Interviewer: What is the starting design, and how does it sit?

The target, a HigA family antidote protein from Pseudomonadota: MAARKIKLTHPGKILREEFIEPVGLSAYALAKALGVPLPRVNDIVREKRSISPEMAALLSAYFGTSDGYWINLQAHFDLEKAKDKVGKQAARISPHPHGADGTLQPV

The starting antibody Fv: VH: EVQLQQSGAELVRAGSSVKMSCKASGYTFTSYSMNWVKQRPGQGLEWIGYIYPRTDKTKYNEKFKGKTTLTVDKSSSTAYMQLRSLTSEDSAVYFCARRPLPGLHLAMDYWGQGTTLTVSS VL: DISMTQGTSSLSARLGDRVTISCRASQDVFYFLNWYQQKPDGTVSLLIYYTSSLESGVPSRFSGSGSGTDYSLTISTLEQEDIATYFCQQVLYKPRTFGGGTKLEIK

Predicted complex (target, then binder):
């Protein structure tokens, strides 16, 4: 039935391992470049803090990623965690009636 | 022109070690990670790990930890992979492949030609 | 480890056919899915990254699509040079894992 789920990838792991570590950038240097407190960057790269929308915009500007890159990674991580937490509750919900095209129908 | 020139085919005895090379040219060596991939018939492709040339930082697939050591020589733009305690399960083609840094989409955009390793018992 | 399953290990088609190769991940890989081509001489090249982005120099007859756990590579009009083995790869989780490959042959 349920296979053992691989631990979800925190966006901070991607930032740490694929963006800052490869080029030798320190969390201190990144925080200075973004104009944010060092602890905020440290906590993200240590996977202790979410990437806020404001931080996502700064990271996208600094690294040249699309506007949605970091915020969408964070949203995906948060959603998958939430699914693990509320899976039984969600499974008991009766769906609202839908038409064949997927539109919500009157009850 | 980007090139990743891998060392020649190796025939080695079980229990020994081998070190193969991947010489890069035509690009800034420290702007790409170097990845290694194993290909055996019937098992397809397996990612071994990567090394960041600027920092010497490595990441390994756990399956290959203890079996492999990845290193680089920045002065010659050459990456190395050492395999130890060889068995017949290590007989394969081994590719080096670069990946752009920073890692936007984590794709290996250029691959070497492969090095064939045959382990005899 | 995330397992990647390609629908068939081999596929026969005629020149000019539309060909679709499937790839399924054991859990959501959130568009972090690449496609590689291995020619009969063993040469490997990147075709598509991030689900649907075409690598520079790759013919427009190649396209990729999908989301979640289900992805596909399509060749709109098969040409002789497209005879190869095609591998998908997920890159959201470590270790980065490949599908078993789909060998494309001419009928």
């Amino acid at each position: 039935m349920a296979a053992r789920k691989i631990k979800l990838t925190h966006p901070g792991k991607i930032l740490r391992e694929e963006f800052i570590e490869p080029v030798g950038l320190s969390a201190y240097a990144l925080a200075k470049a973004l104009g944010v407190p060092l602890p905020r960057v440290n906590d993200i790269v240590r996977e202790k803090r979410s990437i806020s929308p404001e931080m996502a915009a700064l990271l996208s500007a600094y690294f040249g990623t699309s506007d949605g890159y970091w915020i969408n990674l964070q949203a995906h991580f948060d959603l998958e965690k939430a699914k693990d937490k509320v899976g039984k509750q969600a499974a008991r919900i009766s769906p609202h009636p839908h038409g064949a095209d997927g539109t919500l129908q009157p009850v | 022109e980007v090139q990743l020139q891998q060392s020649g085919a190796e025939l080695v005895r079980a229990g020994s070690s081998v070190k193969m090379s991947c010489k890069a040219s035509g690009y800034t060596f420290t702007s790409y990670s170097m990845n290694w991939v194993k290909q055996r018939p019937g098992q397809g492709l397996e990612w071994i790990g990567y090394i960041y040339p600027r920092t010497d930082k490595t990441k390994y697939n756990e399956k290959f930890k203890g079996k492999t050591t990845l290193t680089v020589d920045k002065s010659s733009s050459t990456a190395y992979m050492q395999l130890r305690s060889l068995t017949s399960e290590d007989s394969a083609v081994y590719f080096c492949a670069r990946r752009p840094l920073p890692g936007l989409h984590l794709a290996m955009d250029y691959w070497g030609q492969g090095t064939t390793l045959t382990v005899s018992s | 480890d995330i397992s990647m399953t390609q629908g068939t290990s081999s596929l026969s088609a005629r020149l000019g056919d539309r060909v679709t190769i499937s790839c399924r991940a054991s859990q959501d890989v959130f568009y972090f899915l690449n496609w590689y081509q291995q020619k009969p001489d063993g040469t490997v090249s990147l075709l598509i990254y991030y689900t649907s982005s075409l690598e520079s120099g790759v013919p427009s007859r190649f396209s990729g699509s999908g989301s979640g756990t289900d992805y596909s590579l399509t060749i709109s009009t098969l040409e002789q040079e497209d005879i190869a083995t095609y591998f998908c790869q997920q890159v959201l989780y470590k270790p980065r894992t490949f599908g078993g490959g789909t060998k494309l042959e001419i009928k």

Designer: Numbering is sequential along each chain. I label antibody residues heavy or light; the rest are the target's. The heavy loops cover the helical stretch from Glu17 to Val23 and reach Tyr69, while the light loops meet Ile6 to Thr9 and Asn72 to His76. Heavy Arg99, light Lys94 and light Arg96 form salt bridges with Glu18. All structures and outcomes here are computed, not measured, and may be mistaken.

Interviewer: Which way would light Glu55Gln move binding?

Designer: Downward, by prediction. Neither side chain holds onto the target. Heavy Gly103 loses its backbone hydrogen bond to Glu18, but other contacts appear, so the cause is unclear.

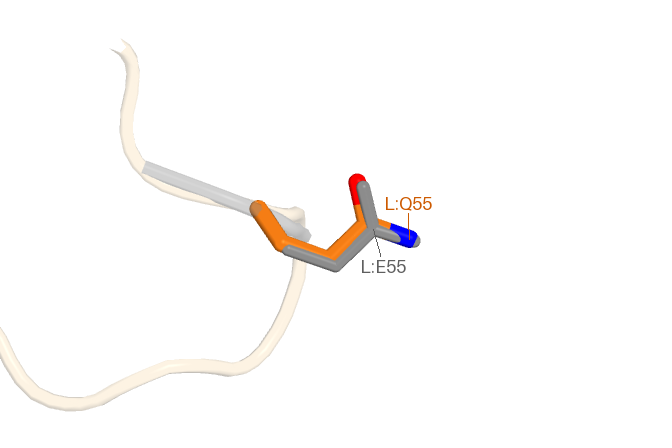
Light Glu55Gln, with no target residue near enough to draw; close-ups show old side chains gray, new ones orange and target residues blue. Throughout, dashed lines are the polar contacts of just the one model drawn; some don't hold up in repeat predictions, and the text doesn't count them.

Interviewer: Does heavy Leu104Asp/Leu106Asn with light Gln27Asn/Tyr93Gly bind more tightly than the running best?

Designer: No, predicted binding is far weaker, with no reliable placement. The old residues lay against Phe19, Thr65, Glu18, Ile6 and Leu8. Losing so much nonpolar surface at once may be responsible.

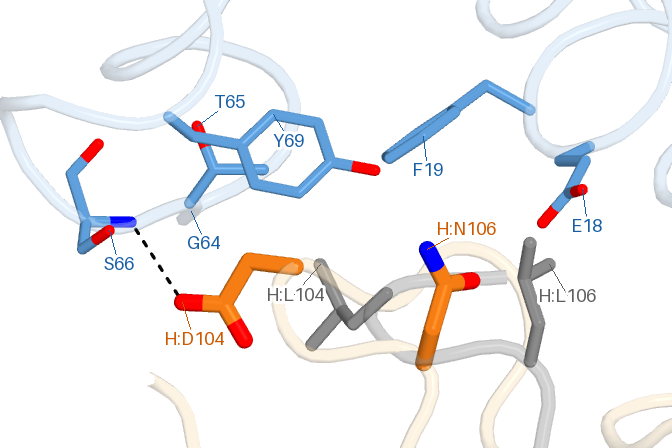
Heavy Leu104Asp/Leu106Asn beside Glu18, Phe19 and Tyr69.

Interviewer: Verdict on heavy Leu104Gln?

Designer: Beneficial, as modelled, and it is carried forward. Glutamine gives up Phe19, keeps Thr65 and the backbone bond to Tyr69, and now also leans on Tyr69. Its amide adds a hydrogen bond to Ser66's backbone, impossible for leucine's side chain, which may explain the gain.

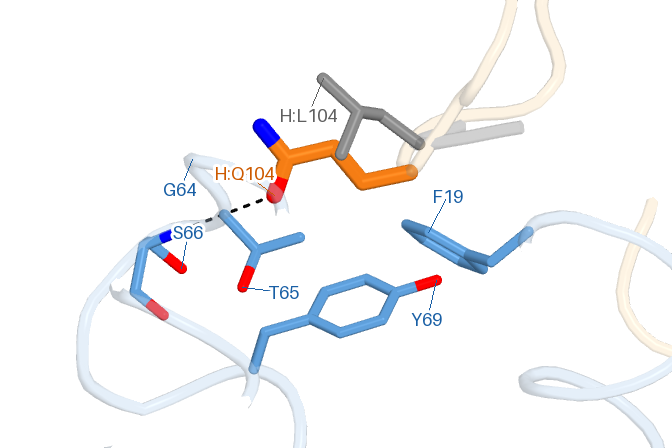
Heavy Leu104Gln beside Thr65, Ser66 and Tyr69.

Interviewer: Say whether heavy Leu106Arg raises binding.

Designer: It doesn't; it lowers predicted binding. Leucine rested against Glu18, whereas arginine finds no lasting partner in this pose, despite its complementary charge. Heavy Gln104 also loses its Ser66 bond.

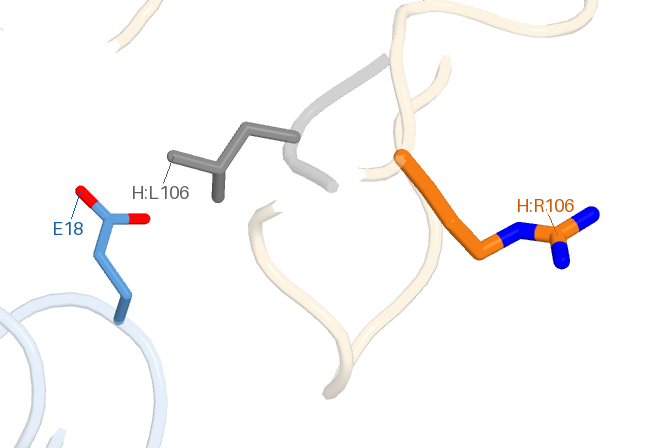
Heavy Leu106Arg near Glu18.

Interviewer: Where would heavy Arg54Trp with light Gln27Met/Asp28Gln/Arg96Lys take binding?

Designer: Down, in the model. Heavy Trp54 keeps the Val23 contact, but light Met27 loses the hydrogen bond to Ile6's backbone. Light Gln28 removes a negative charge near Glu80 yet only grazes His76, and light Lys96 no longer bridges to Glu18. Any of these could contribute.

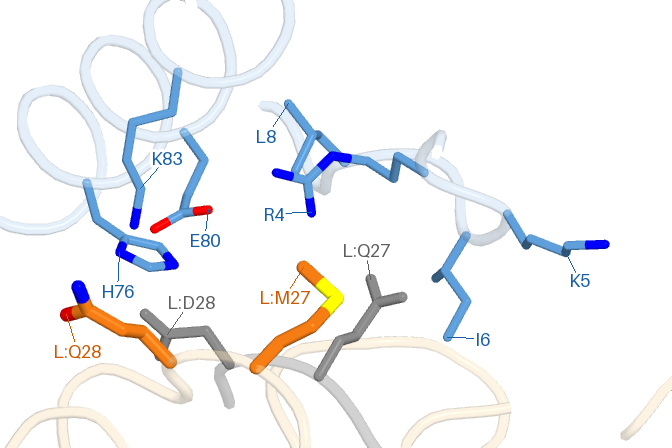
Light Gln27Met/Asp28Gln near Ile6, His76 and Glu80.

Interviewer: Is heavy Leu106Ala with light Tyr93Phe/Arg96Val tighter than the running best?

Designer: No, it is predicted to be much weaker. The short heavy Ala106 and light Val96 both let go of Glu18, plausibly a costly loss. Light Phe93 also trades Ile6 and Leu8 for His76.

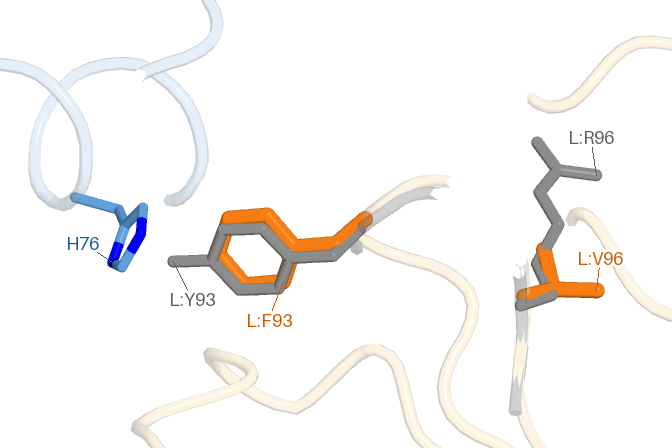
Light Tyr93Phe/Arg96Val with His76, the old binder overlaid on the new pose.

Interviewer: Your verdict on light Ser53Asn?

Designer: Neutral by prediction, so the running best stands. Neither small polar residue engages the target.

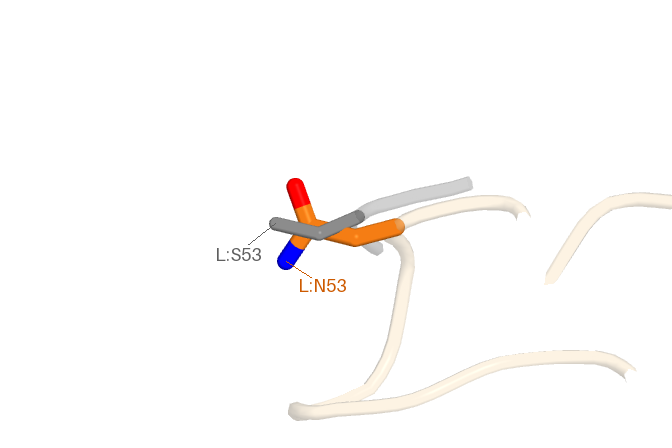
Light Ser53Asn, with no target residue in drawing range.

Interviewer: Does heavy Tyr52Val raise binding?

Designer: No, it lowers computed binding. Tyrosine spanned Glu21 and Pro22 and hydrogen-bonded to Glu17's backbone. Valine retains only Pro22, suggesting that reach matters here.

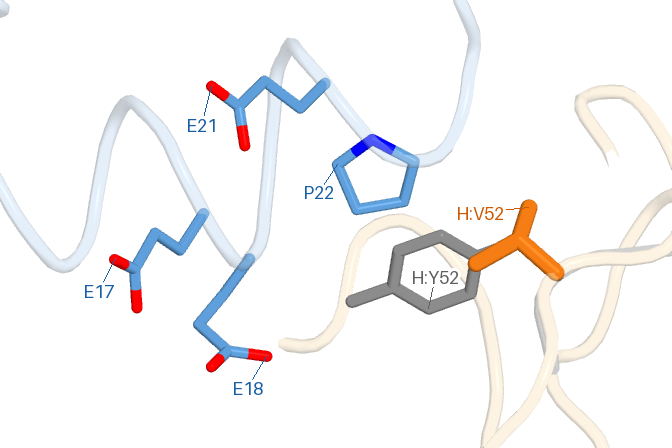
Heavy Tyr52Val near Glu17, Glu21 and Pro22.

Interviewer: In what direction would heavy Tyr52His/Gln104Phe with light Ser52Asp move binding?

Designer: Sharply downward, the prediction says. Heavy His52, like valine, keeps only Pro22. Heavy Phe104 still meets Thr65 and Tyr69 but cannot supply the Ser66 bond. Light Asp52 stays clear of the target. The lost hydrogen bonds are suspects, though neither is isolated here.

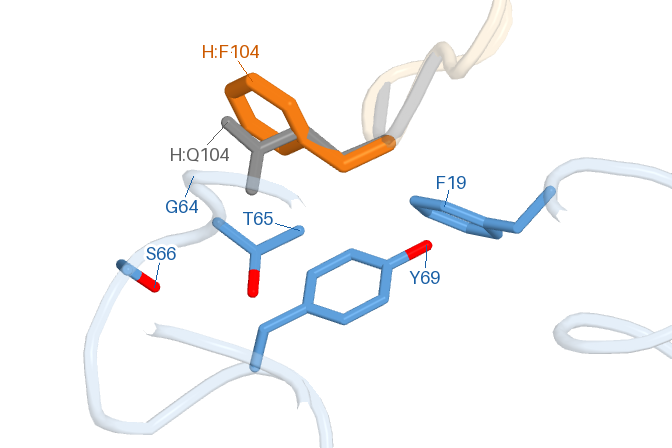
Heavy Gln104Phe beside Thr65, Ser66 and Tyr69.

Interviewer: Does heavy Leu101Asn tighten binding over the running best?

Designer: No, predicted binding is essentially unchanged, and leucine stays. Asparagine also sits against Pro22, so this contact apparently doesn't require a greasy side chain.

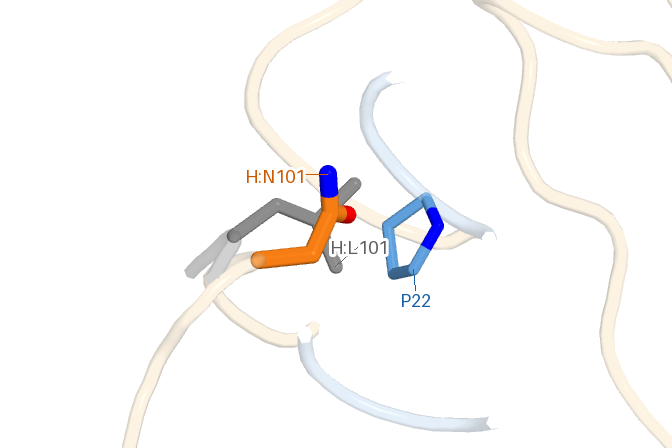
Heavy Leu101Asn beside Pro22.

Interviewer: Verdict on heavy Tyr52Val with light Phe32Tyr/Leu92Thr?

Designer: Strongly detrimental in the model, which yields no trustworthy pose. The heavy change already hurt alone. The light changes add polar hydroxyls where phenylalanine met Tyr69 and Leu73 and leucine met Thr9, possibly compounding the loss.

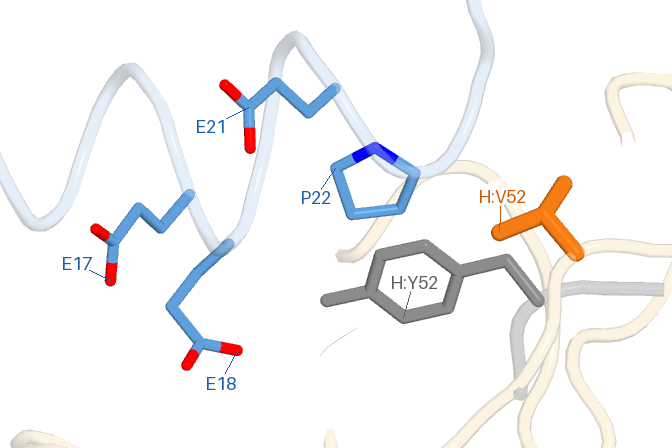
Heavy Tyr52Val with Glu17, Glu18, Glu21 and Pro22.

Interviewer: Say whether light Leu92Ile improves binding.

Designer: It doesn't; expected binding falls. The backbone bond to Thr9 survives, but the side chain turns from Thr9 to Leu73 and His76, while light Phe30 loses Leu73. Branching nearer the backbone may disturb its neighbours' fit.

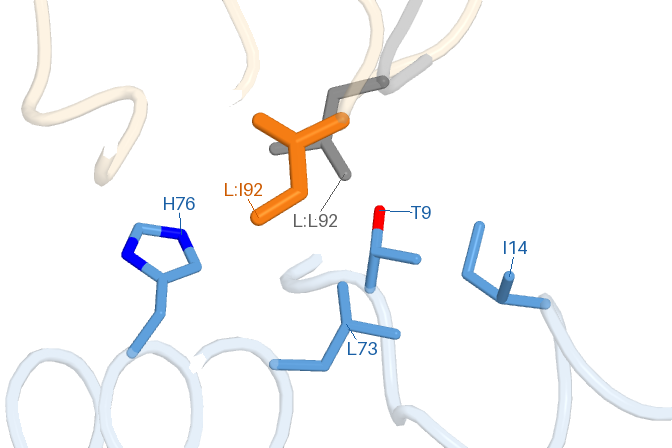
Light Leu92Ile among Thr9, Leu73 and His76.

Interviewer: Which way does binding go with heavy Lys57Val/Arg99His and light Phe30Tyr?

Designer: Upward, as predicted, making this the running best. Light Tyr30 keeps the ring contacts with Asn72, Leu73 and His76 and adds a hydrogen bond to Asn72's backbone. Heavy Val57 only brushes Glu21, as lysine did. Heavy His99 drops the Glu18 salt bridge, while heavy Tyr50 gains a hydrogen bond there. The round succeeds despite losing heavy Gln104's Ser66 bond, and no single change can take the credit.

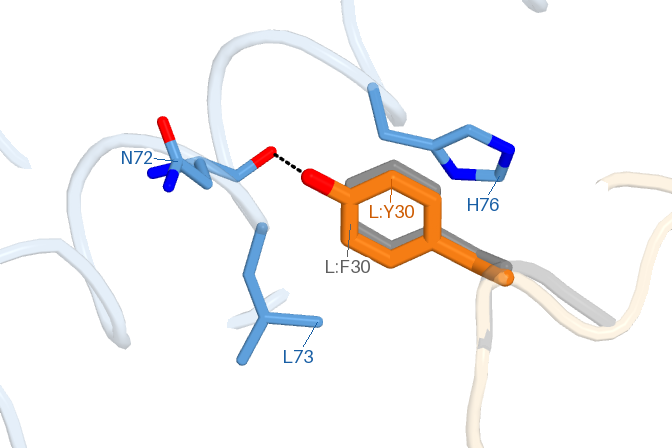
Light Phe30Tyr beside Asn72, Leu73 and His76.

Interviewer: Would heavy Lys59Val/Gln104Thr/Leu106Lys bind more tightly than the running best?

Designer: No, far more weakly by prediction, and its position is uncertain. Valine cannot replace heavy Lys59's salt bridges to Glu17 and Glu21. The other changes alter residues that met Thr65, Tyr69 and Glu18, so the blame can't be divided.

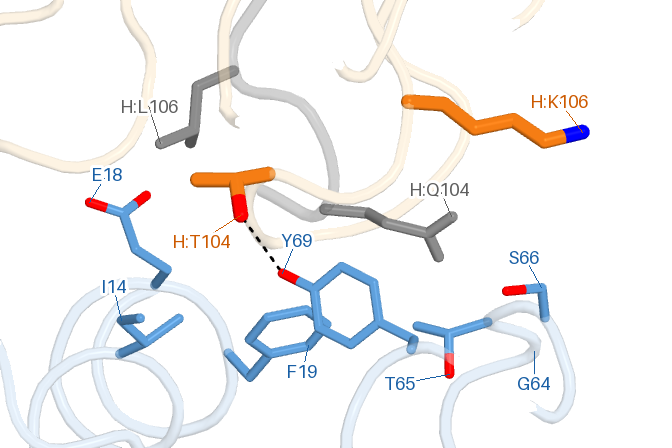
Heavy Gln104Thr/Leu106Lys near Glu18, Thr65 and Tyr69.

Interviewer: And the verdict on heavy Val57His/Leu106Lys with light Arg96Asn?

Designer: Very detrimental, as computed. Heavy His57 gains Glu21 and Pro22, but heavy Lys106 and light Asn96 both leave Glu18, and heavy Tyr52 loses its bonds to Glu17 and Glu18. Releasing that acidic patch probably outweighs the gain.

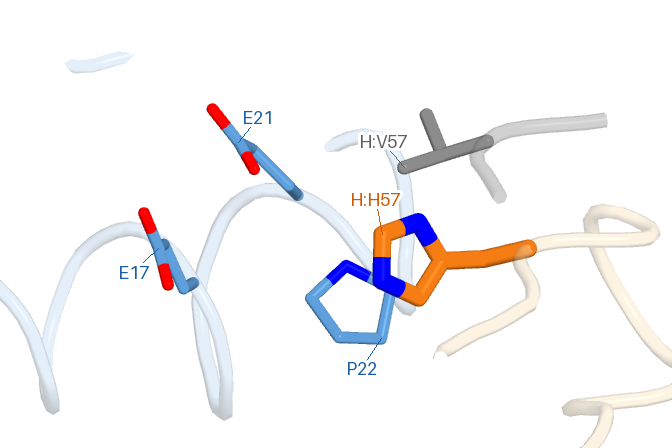
Heavy Val57His near Glu17, Glu21 and Pro22.

Interviewer: Does heavy Arg54Leu raise binding?

Designer: No, predicted binding is flat, so arginine remains. Both side chains rest on Val23, suggesting the charge contributes little.

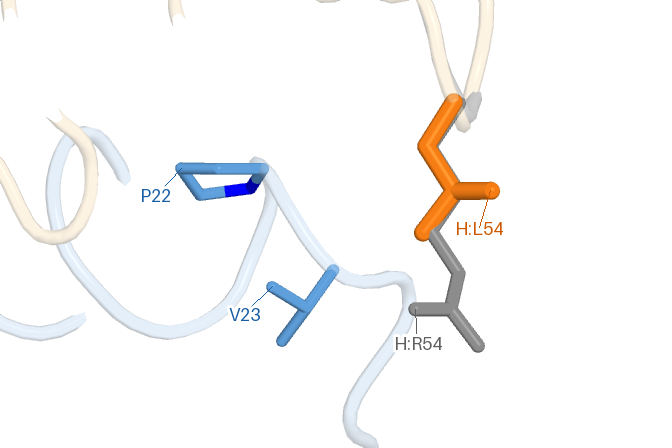
Heavy Arg54Leu beside Pro22 and Val23.

Interviewer: How would heavy Leu106Arg with light Tyr31Ile/Tyr93Glu/Lys94Tyr move binding?

Designer: Upward in the prediction, and these changes are kept. The pose shifts, and heavy Arg106 now forms a salt bridge with Glu18 and a hydrogen bond with Tyr69. Light Glu93 leaves Ile6 and Leu8 to bond with Thr9 and lie against Lys13. Light Tyr94 replaces salt bridges with ring contacts on Glu17 and Glu18, and light Ile31 stays out of contact. Heavy Tyr52 loses its hydrogen bonds but gains Val23. The arginine hurt alone earlier, so its value seems to depend on its surroundings; perhaps removing nearby positive charges opens Glu18 to it.

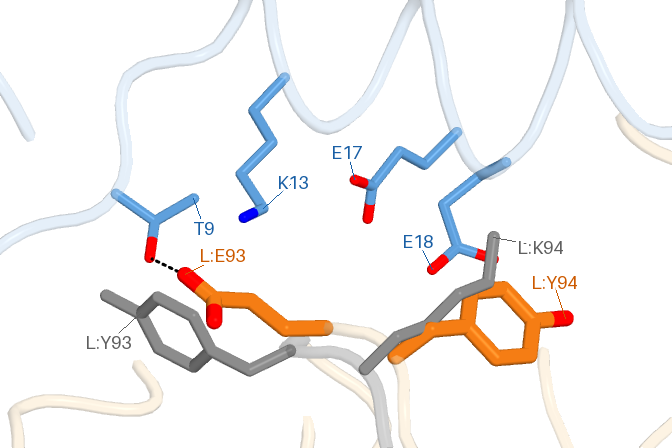
Light Tyr93Glu/Lys94Tyr with Thr9, Lys13, Glu17 and Glu18, the old binder overlaid on the new pose.

Interviewer: Is heavy Pro53Thr/Arg54Leu with light Ser53Asn tighter than the running best?

Designer: No, modelled binding is about the same, so it isn't kept. In this pose, none of these positions engages the target before or after.

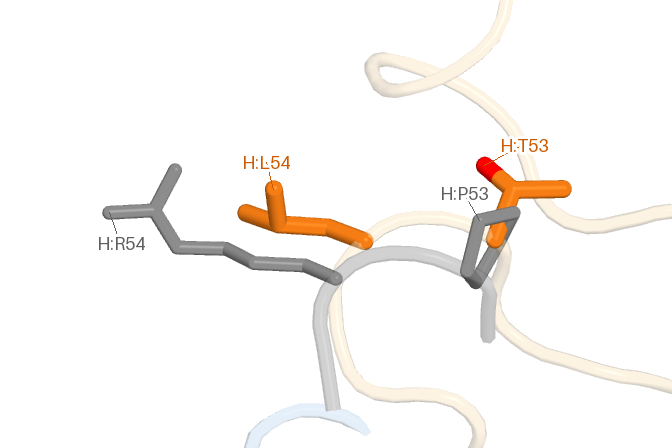
Heavy Pro53Thr/Arg54Leu, with no target residue close enough to show.

Interviewer: Which design comes out best overall?

Designer: The one carrying heavy Lys57Val/Arg99His/Leu104Gln/Leu106Arg and light Phe30Tyr/Tyr31Ile/Tyr93Glu/Lys94Tyr. It is predicted to bind far better than the start, with moderate confidence in the interface.

Its sequence: VH: EVQLQQSGAELVRAGSSVKMSCKASGYTFTSYSMNWVKQRPGQGLEWIGYIYPRTDVTKYNEKFKGKTTLTVDKSSSTAYMQLRSLTSEDSAVYFCARHPLPGQHRAMDYWGQGTTLTVSS VL: DISMTQGTSSLSARLGDRVTISCRASQDVYIFLNWYQQKPDGTVSLLIYYTSSLESGVPSRFSGSGSGTDYSLTISTLEQEDIATYFCQQVLEYPRTFGGGTKLEIK

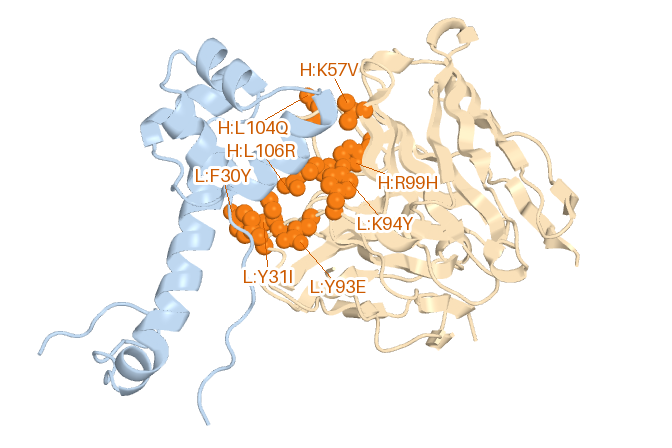
The final complex, target pale blue and binder pale orange, with side chains that differ from the start as orange spheres.

Interviewer: So what does this target want from a binder?

Designer: The predictions favor a well-attended Glu18, here paired with heavy Arg106 and light Arg96 and flanked by light Tyr94, with heavy Lys59 countering Glu21. They favor rings on the nonpolar patches: heavy Tyr50 and Tyr52 around Pro22 and Val23, and light Tyr30 and Phe32 around Leu73 and His76. Thr9 suits hydrogen-bonding partners, light Gln27 and Glu93, with light Leu92 alongside. Glutamine is favored over leucine at heavy 104 in the earlier pose, though it has no steady contact in the final one.

Avoid shrinking heavy Tyr52 or putting isoleucine at light 92. Be wary of replacing light Arg96, since every variant doing so loses predicted binding, although always alongside other changes. And don't add positive charge merely because the surface is acidic: it seems to help only where the pose lets it reach a partner.